Designing a nanobody against a bacterial RidA family protein

The nanobody covers a patch of its target, a bacterial RidA family protein, where a helix meets two loops. Aromatic and other hydrophobic side chains lie there alongside charged groups and exposed backbone. All structures and binding effects described here are computed predictions, not laboratory measurements.

Target sequence: MSRSSKEVFYHGKDFTKDFGYAQAVTVGSTLYISGTVSLDDEGKLVAPGDIRGQTRRIYEDLQRILEVHGVTFSDVIKEAIFTTDIDRFKEEAMPVRAEFYQGHTLPASSAWLQVSRLAFPEFLVEIEAIAVLP

Starting nanobody: QVQLQESGGGSVQAGGSLRLSCVASGSTSGIATMDWYRQAPGKQRELVAGISFFGVTKYGDFVKGRFTISRDNAKNTVYLQMDSLKPEDTAVYYCAASESLSLSVPPDYWGHGTQVTVSS

Backbone model:
Amino acid sequence: MSRSSKEVFYHGKDFTKDFGYAQAVTVGSTLYISGTVSLDDEGKLVAPGDIRGQTRRIYEDLQRILEVHGVTFSDVIKEAIFTTDIDRFKEEAMPVRAEFYQGHTLPASSAWLQVSRLAFPEFLVEIEAIAVLP
Amino acid sequence: QVQLQESGGGSVQAGGSLRLSCVASGSTSGIATMDWYRQAPGKQRELVAGISFFGVTKYGDFVKGRFTISRDNAKNTVYLQMDSLKPEDTAVYYCAASESLSLSVPPDYWGHGTQVTVSS
């Protein structure tokens, strides 16, 4: 088998290089978006304690990534949602997710999980996604 | 509201070693990065070392492998092991902390400093 080419993208979050990962990777016609948390481009938490606000920042970042790659939320085929409080996520954050998916096809492959803790204590939500490129 | 308390400073002869400690207290759950800076009389404050919550480190060029930063997240404590000390290392050493996971962002909080004096 020949190796598939891959290309990595930081999308303004160059500090993730120090942790050994990129914000997104393409292989062929597939866009793999790393688990996204509520951080600004300087690596500072946005919306501490606020699961609705953290979710909004995450989807804003996902939208920016998708737009740079010429696709939309309709092209997201897989979404995994990790949260420290699934009941709060359903009540407070799901309406935000619905705003971003308005007018788009929902991802057919999906997982939503409560975890004891994300990598940094103040992260309440982390979302990873896979999209198909044209 | 984060308070930083340095300890371990003092006087040592050239070639000696010191270990600095800094304990963070207060609202510490948002501390992502902890750093050591130093300032000699008449000079600008300069980065000595930084360490993120996840153990990624950065060192000032003058360190040249002589100093090692480490961190105990459970104790909210950062350490600076200083070996092969030179008279040029004489300075006030400041603990600092940031709410950013980026090692390139300036600190949000500063300690009071601890004097390190290296004699010939």
């Amino acid at each position: 088998m020949s190796r598939s080419s891959k290309e990595v993208f930081y999308h303004g979050k160059d500090f993730t290089k120090d942790f050994g990962y990129a914000q997104a990777v393409t292989v062929g016609s597939t866009l793999y978006i790393s688990g996204t948390v509520s951080l600004d481009d300087e690596g500072k938490l946005v919306a501490p304690g606020d699961i609705r606000g953290q979710t909004r920042r995450i989807y804003e970042d996902l939208q920016r990534i998708l737009e740079v790659h010429g696709v939309t939320f309709s092209d997201v085929i897989k979404e995994a949602i990790f949260t420290t409080d699934i009941d709060r996520f359903k009540e407070e954050a799901m309406p935000v997710r619905a705003e971003f998916y308005q007018g788009h096809t929902l991802p057919a492959s999906s997982a939503w999980l409560q975890v004891s803790r994300l990598a940094f204590p103040e992260f309440l939500v982390e979302i990873e996604a896979i999209a198909v490129l044209p | 509201q984060v308070q930083l308390q340095e300890s371990g400073g003092g006087s040592v002869q050239a070639g000696g070693s010191l270990r600095l400690s800094c304990v963070a207290s207060g609202s510490t759950s948002g501390i992502a990065t902890m750093d050591w800076y130093r300032q000699a009389p008449g000079k600008q404050r300069e980065l000595v070392a930084g360490i993120s919550f996840f153990g990624v480190t950065k060192y000032g060029d003058f360190v040249k492998g002589r100093f090692t930063i480490s961190r105990d997240n459970a104790k909210n404590t950062v350490y600076l092991q200083m070996d092969s000390l030179k008279p040029e290392d004489t300075a006030v050493y400041y603990c600092a902390a940031s709410e950013s996971l980026s090692l390139s962002v300036p600190p949000d909080y500063w300690g009071h400093g601890t004097q390190v004096t290296v004699s010939s």

At the start, the nanobody's Leu101 in CDR3 rests against target Phe19, Leu39 and Phe120, while Ser100 hydrogen-bonds to the backbone of target Glu42. In CDR2, Phe53, Phe54 and Val56 together cover target Asp18, Phe19 and Ala119 through Pro121. Each round mutates the baseline, the best nanobody so far. Residues belong to the nanobody unless marked as the target's.

Round 1. What happens with Ile31Ala in CDR1 and Ser100Ile in CDR3?

Result: Predicted affinity is lower. Ile31 only grazes target Phe120, whereas Ser100 bonds to target Glu42 and lies against target Lys44. Isoleucine may suit that polar spot poorly, but the variant cannot be placed reliably, so its contacts are unknown.

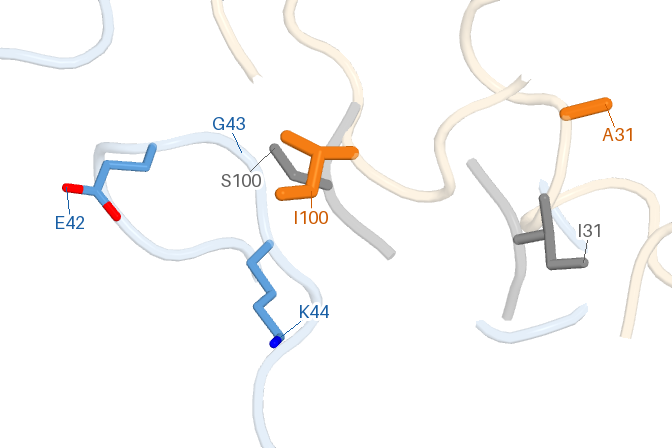
Ser100Ile and Ile31Ala with target Glu42, Gly43 and Lys44, showing old side chains in gray, new ones in orange and target residues in blue. These views use one predicted model apiece and draw its polar contacts as dashes; only those that persist from model to model count as bonds in the text.

Round 2. How do Phe53Tyr in CDR2 and Leu101Phe in CDR3 fare?

Result: The pair is predicted to be advantageous and joins the baseline. Tyr53 keeps a ring against target Phe120 and Pro121 and adds a hydrogen bond to target Arg117. Phe101 retains leucine's contacts, including a backbone hydrogen bond with target Gly43, and also reaches target Phe15 and Phe123. Ala32 and Phe54 lose their packing against target Phe120. The added hydroxyl, fuller contact with the aromatic patch, or both could explain the gain.

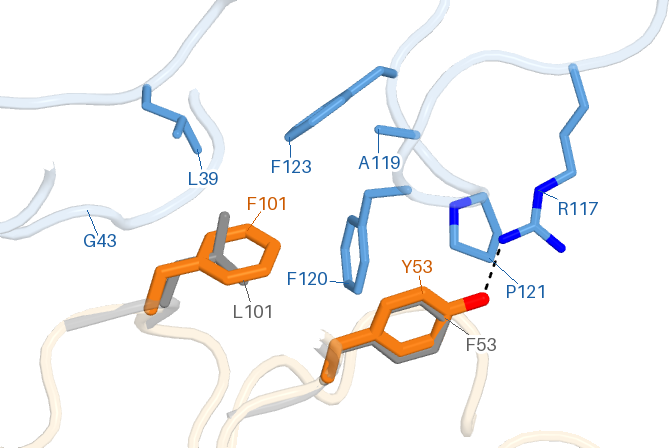
Leu101Phe and Phe53Tyr with target Leu39, Arg117, Phe120 and Phe123.

Round 3. What follows from Thr33Ile in CDR1 with Ser52Leu and Tyr53Phe in CDR2?

Result: These mutations are predicted to be damaging. Position 33 still has no stable target contact, and Leu52 meets target Phe19 as serine does. Phe53 keeps its packing but cannot hydrogen-bond to target Arg117, and Val56 leaves target Asp18. Either loss may contribute.

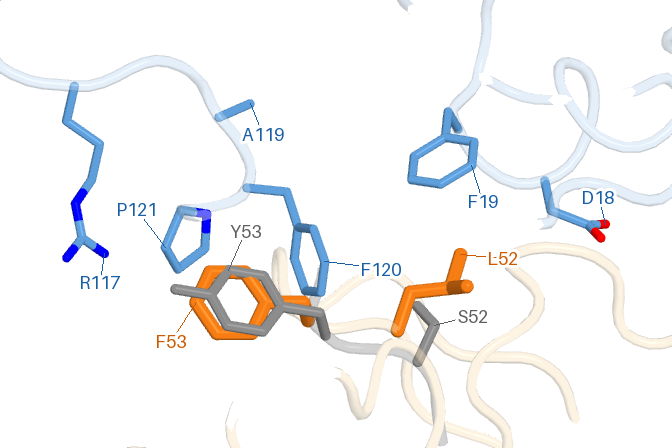
Tyr53Phe and Ser52Leu with target Phe19, Arg117 and Phe120.

Round 4. What about Tyr53Lys, Val56Pro and Phe101Leu?

Result: Predicted affinity is much lower, and no dependable model of the complex emerges. Two rings that lie against target Phe120 are removed together, and proline may distort CDR2 where Val56 meets target Asp18 and Phe19.

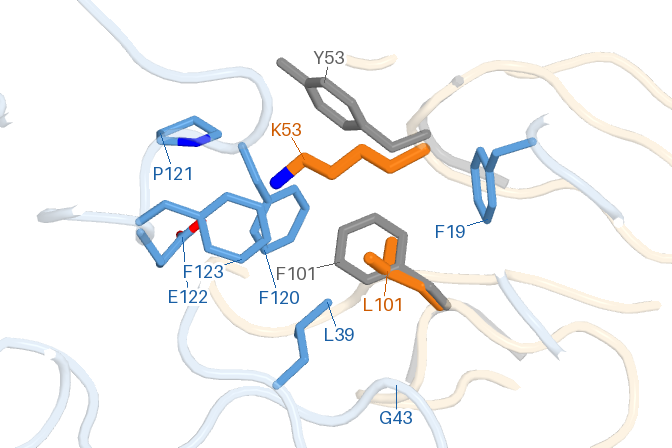
Phe101Leu and Tyr53Lys with target Phe19, Phe120 and Pro121.

Round 5. How does Gly30Met in CDR1 combine with Tyr53Phe?

Result: The combination is predicted to be severely damaging. Gly30 just brushes target Phe120 and Glu122, so methionine might crowd that edge or restrict the loop. Phe53 lacks the hydroxyl that reaches target Arg117. With the variant's placement uncertain, neither explanation can be checked.

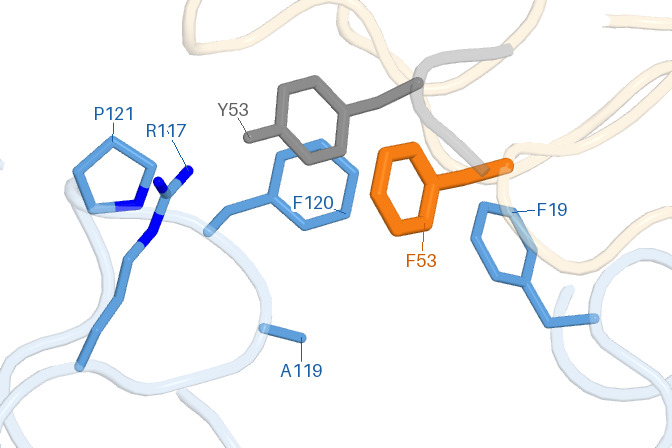
Tyr53Phe with target Arg117, Phe120 and Pro121.

Round 6. What do Tyr53Leu and Val56Arg do alongside Glu99Trp in CDR3?

Result: They give far lower predicted affinity, with no trustworthy binding geometry. Leucine lacks the ring and hydroxyl of Tyr53, arginine brings charge to a position touching target Phe19, and tryptophan cannot make Glu99's salt bridge with target Lys44. Their effects cannot be separated.

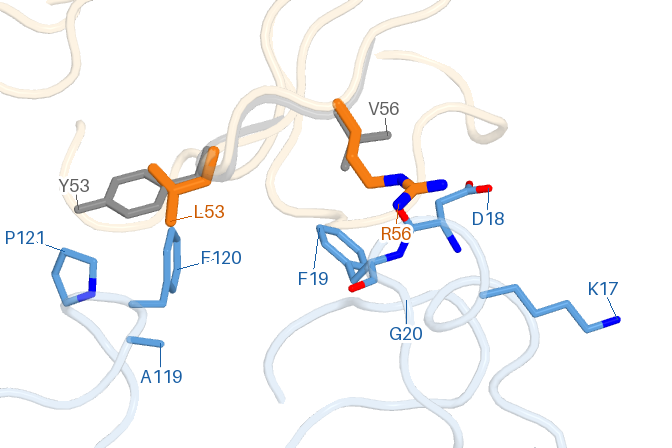
Tyr53Leu and Val56Arg, overlaid on the baseline's pose, with target Asp18, Phe19 and Phe120.

Round 7. What comes of Ser27Lys and Thr33Arg in CDR1 with Ser52Asn in CDR2?

Result: Predicted affinity is higher, and all three are carried forward. Positions 27 and 33 make no lasting target contact before or after. Asn52 touches target Phe19 more lightly than serine does, and Phe101 gives up its packing against target Phe15. These contacts do not explain the improvement.

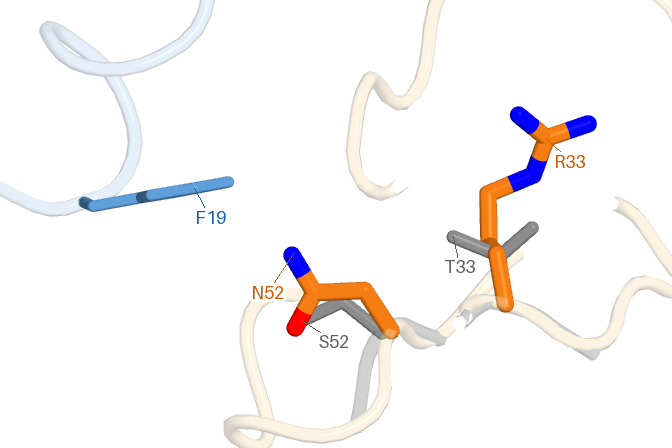
Ser52Asn and Thr33Arg with target Phe19.

Round 8. How does the baseline respond to Ala32Gln in CDR1 with Phe54Leu and Val56Arg?

Result: The set is predicted to be strongly damaging, and the new contacts cannot be established. In the baseline, Ala32 skims target Phe120, Phe54 lies against target Phe19 and Ala119, and Val56 meets target Asp18 and Phe19. Removing a ring and adding a charge may spoil this largely hydrophobic fit.

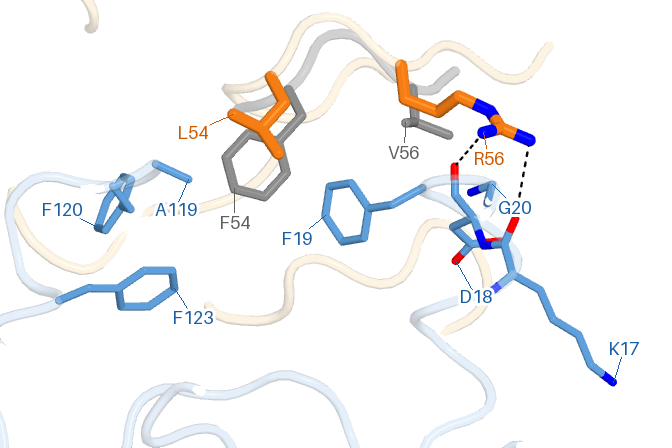
Val56Arg and Phe54Leu with target Asp18, Phe19 and Ala119.

Round 9. What is the effect of Glu99Phe and Asp108Arg, both in CDR3?

Result: Predicted affinity is far lower. Position 99 makes only glancing contact in either form. Asp108's salt bridge with target Lys44 gives way to a positive arginine close to that lysine, which suggests repulsion. Phe54 regains contact with target Phe120, evidently without compensating.

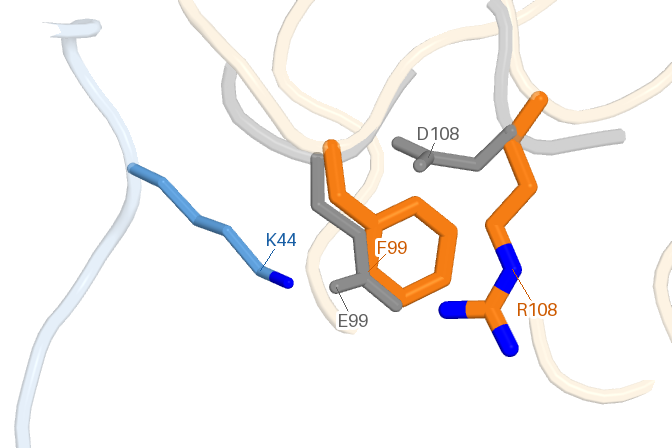
Glu99Phe and Asp108Arg with target Lys44.

Round 10. What if Tyr53Leu is paired with Phe101Tyr?

Result: This is predicted to be very damaging, and the bound arrangement is unresolved. Leu53 cannot hydrogen-bond to target Arg117 or lay a ring on target Pro121. Tyr101 adds a hydroxyl that could be costly to bury among target Phe19, Leu39, Phe120 and Phe123.

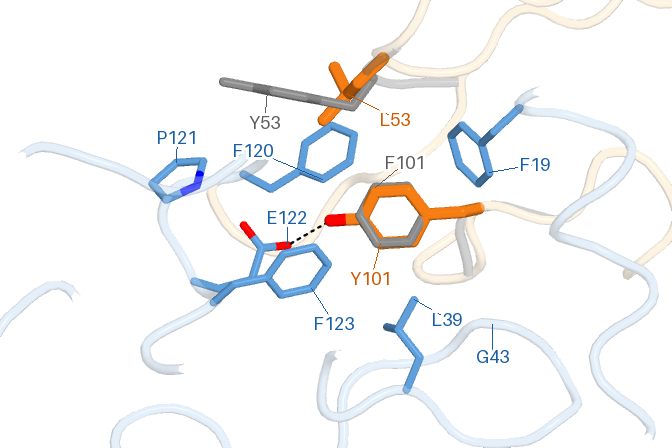
Phe101Tyr and Tyr53Leu with target Phe19, Leu39, Phe120 and Phe123.

Round 11. Where do Ser29Arg, Phe54His and Leu103Ala, one in each CDR, lead?

Result: They lead to much lower predicted affinity. Arg29 exchanges serine's hydrogen bond to target Glu122 for one to the backbone of target Pro121, while position 103 stays marginal at target Asp18. The more polar His54 keeps target Ala119 but loses target Phe19. That loss plausibly matters, even though Ala32 gains packing against target Phe120 and Phe101 against target Phe15.

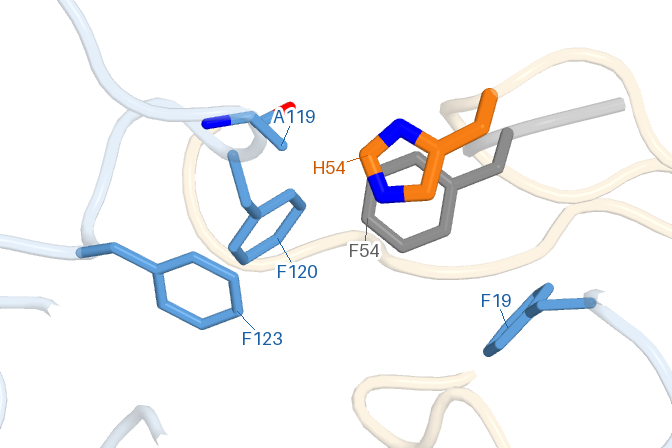
Phe54His with target Phe19, Ala119 and Phe120.

Round 12. What happens when CDR2 takes Asn52Asp, Tyr53Leu and Phe54Ile?

Result: The trio is predicted to be highly damaging and cannot be positioned with confidence. Asp52 adds charge where asparagine grazes target Phe19. Two branched side chains may also be poor substitutes for the flat rings covering target Phe19 and Ala119 through Pro121.

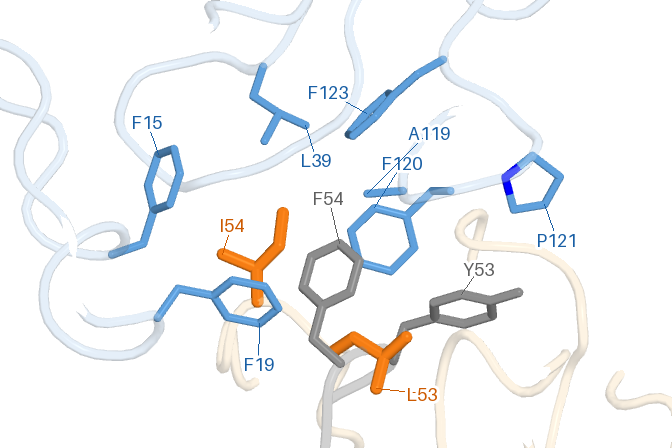
Tyr53Leu and Phe54Ile with target Phe19, Ala119, Phe120 and Pro121.

Round 13. How do Arg33Ile and Phe101Leu compare with the baseline?

Result: Predicted affinity is sharply lower, with no reliable picture of the new interface. Arg33 has no regular target partner, whereas Phe101 spans target Phe19, Leu39, Phe120 and Phe123. The smaller leucine may underfill that patch, though an indirect effect from position 33 remains possible.

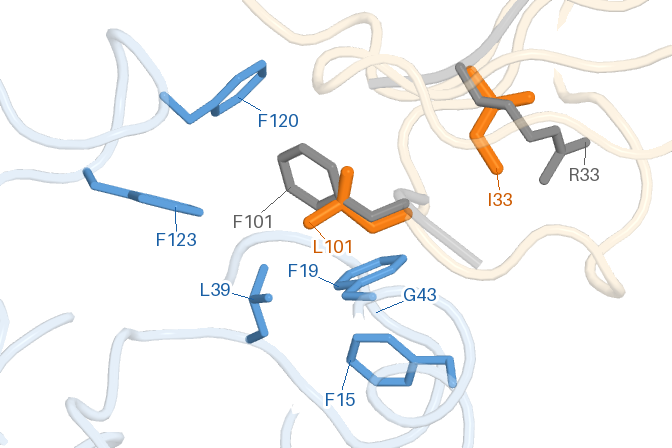
Phe101Leu and Arg33Ile, overlaid on the baseline's pose, with target Phe19, Leu39 and Phe123.

Round 14. What do Phe54Gln and Val56Asp bring to CDR2?

Result: Together they are predicted to be severely damaging. Gln54 keeps target Ala119 but loses target Phe19. Asp56 stays against target Phe19 but leaves target Asp18, perhaps because the two acids repel. Ala32, Arg33 and Tyr53 gain packing, but Phe101 also parts from target Phe19, and Ser29's hydrogen bond and Asp108's salt bridge disappear. Polar groups here seem to unsettle the wider interface.

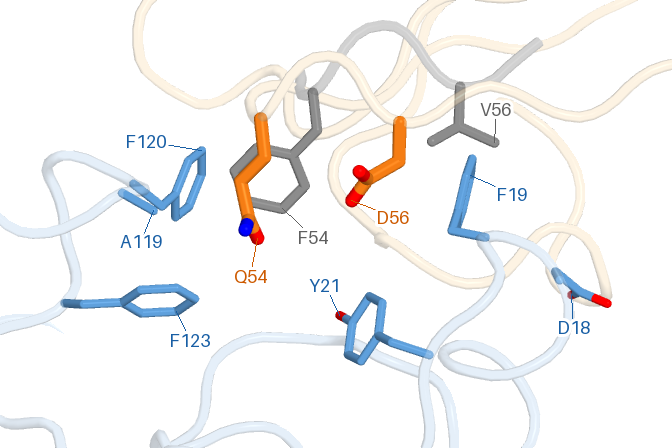
Phe54Gln and Val56Asp with target Asp18, Phe19 and Ala119.

Round 15. What about Tyr53Arg, Ser100Thr and Asp108Arg?

Result: Much lower affinity is predicted, and the variant's orientation is uncertain. Arginines replace the partners of target Arg117 and Lys44, so charge repulsion is possible at both sites. Threonine keeps a hydroxyl but adds bulk where Ser100 bonds to target Glu42.

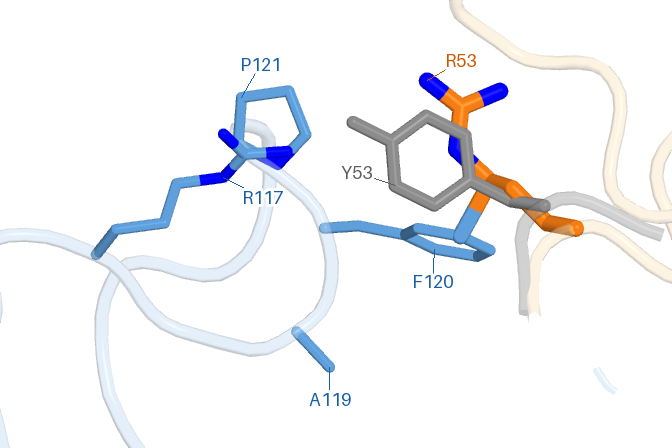
Tyr53Arg with target Arg117, Phe120 and Pro121.

Round 16. How do Asn52Leu, Val56Ile and Phe101Leu turn out?

Result: They are predicted to be damaging. Leu52 sits more firmly against target Phe19, while Ile56 keeps that contact but loses target Asp18. Leu101 retains its backbone bond and target Phe19 and Leu39, but no longer reaches target Phe120 or Phe123. New packing by Ala32, Phe54 and Leu103 apparently does not make up for these losses.

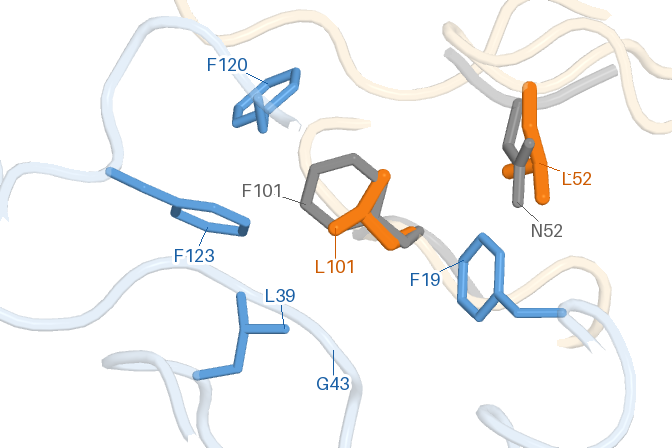
Phe101Leu and Asn52Leu with target Phe19, Leu39, Phe120 and Phe123.

Round 17. What follows from Gly30Thr, Tyr53Val and Glu99Leu?

Result: Predicted affinity is far lower, and the new contacts are undetermined. Gly30 and Glu99 touch the target only lightly, so the likeliest suspect is valine, which is short and lacks the hydroxyl for target Arg117. Replacing a flexible glycine could also strain CDR1.

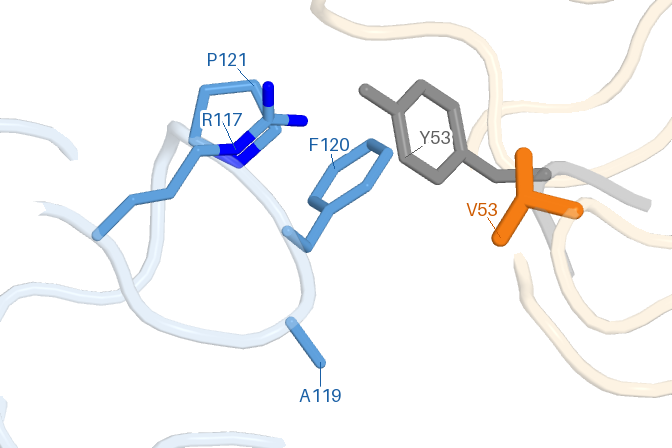
Tyr53Val with target Arg117, Phe120 and Pro121.

Round 18. What is the effect of Thr28Glu in CDR1 with Pro106Ala and Asp108Lys in CDR3?

Result: The set is predicted to be advantageous and enters the baseline. None of the three new side chains holds a stable target contact, and Asp108's salt bridge with target Lys44 is gone. However, Lys27 now forms a salt bridge with target Glu122, and Phe54 extends onto target Phe120 and Phe123, suggesting an indirect benefit from shifted loops. Unlike Arg108 in round 9, Lys108 appears to stay clear of target Lys44.

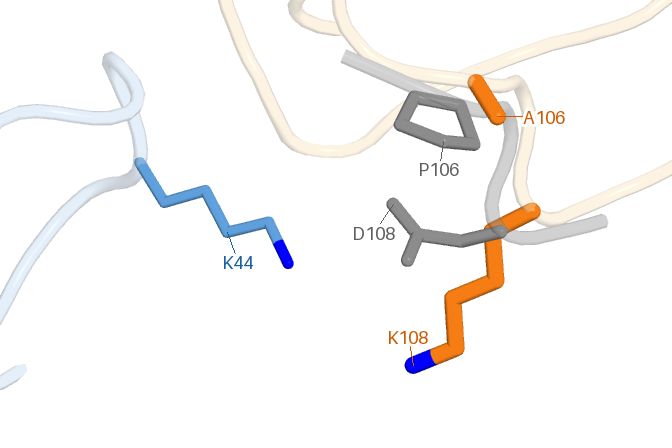
Asp108Lys and Pro106Ala with target Lys44.

The round 18 design is the best overall, carrying Ser27Lys, Thr28Glu, Thr33Arg, Ser52Asn, Phe53Tyr, Leu101Phe, Pro106Ala and Asp108Lys. Its predicted affinity is far higher than the starting nanobody's, and its interface is modelled with moderate confidence.

Final nanobody: QVQLQESGGGSVQAGGSLRLSCVASGKESGIARMDWYRQAPGKQRELVAGINYFGVTKYGDFVKGRFTISRDNAKNTVYLQMDSLKPEDTAVYYCAASESFSLSVAPKYWGHGTQVTVSS

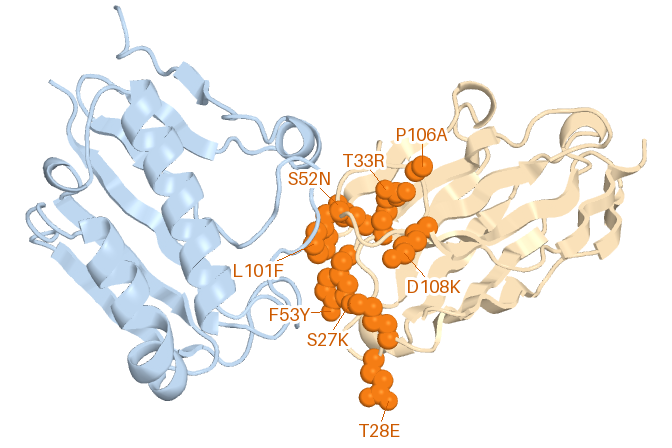
The final complex, with the target in pale blue, the nanobody in pale orange and side chains that differ from the start as orange spheres.

What does this target want from a binder? The predictions favor aromatic side chains over the patch around target Phe19, Leu39, Phe120 and Phe123: phenylalanine at nanobody positions 54 and 101, and tyrosine at 53. Tyr53's hydrogen bond to target Arg117 is not evident in the final model, so its ring packing is the more consistent feature. Around this core, the favored design keeps a compact valine at 56, serine at 100 for the backbone of target Glu42, and lysine at 27 opposite target Glu122.

The predictions disfavor sets that replace those rings with aliphatic or polar side chains, put charge at 56, enlarge Gly30 or hold a positive charge close to target Lys44. Because every round combines mutations, these preferences are inferred from patterns across rounds and are not isolated effects.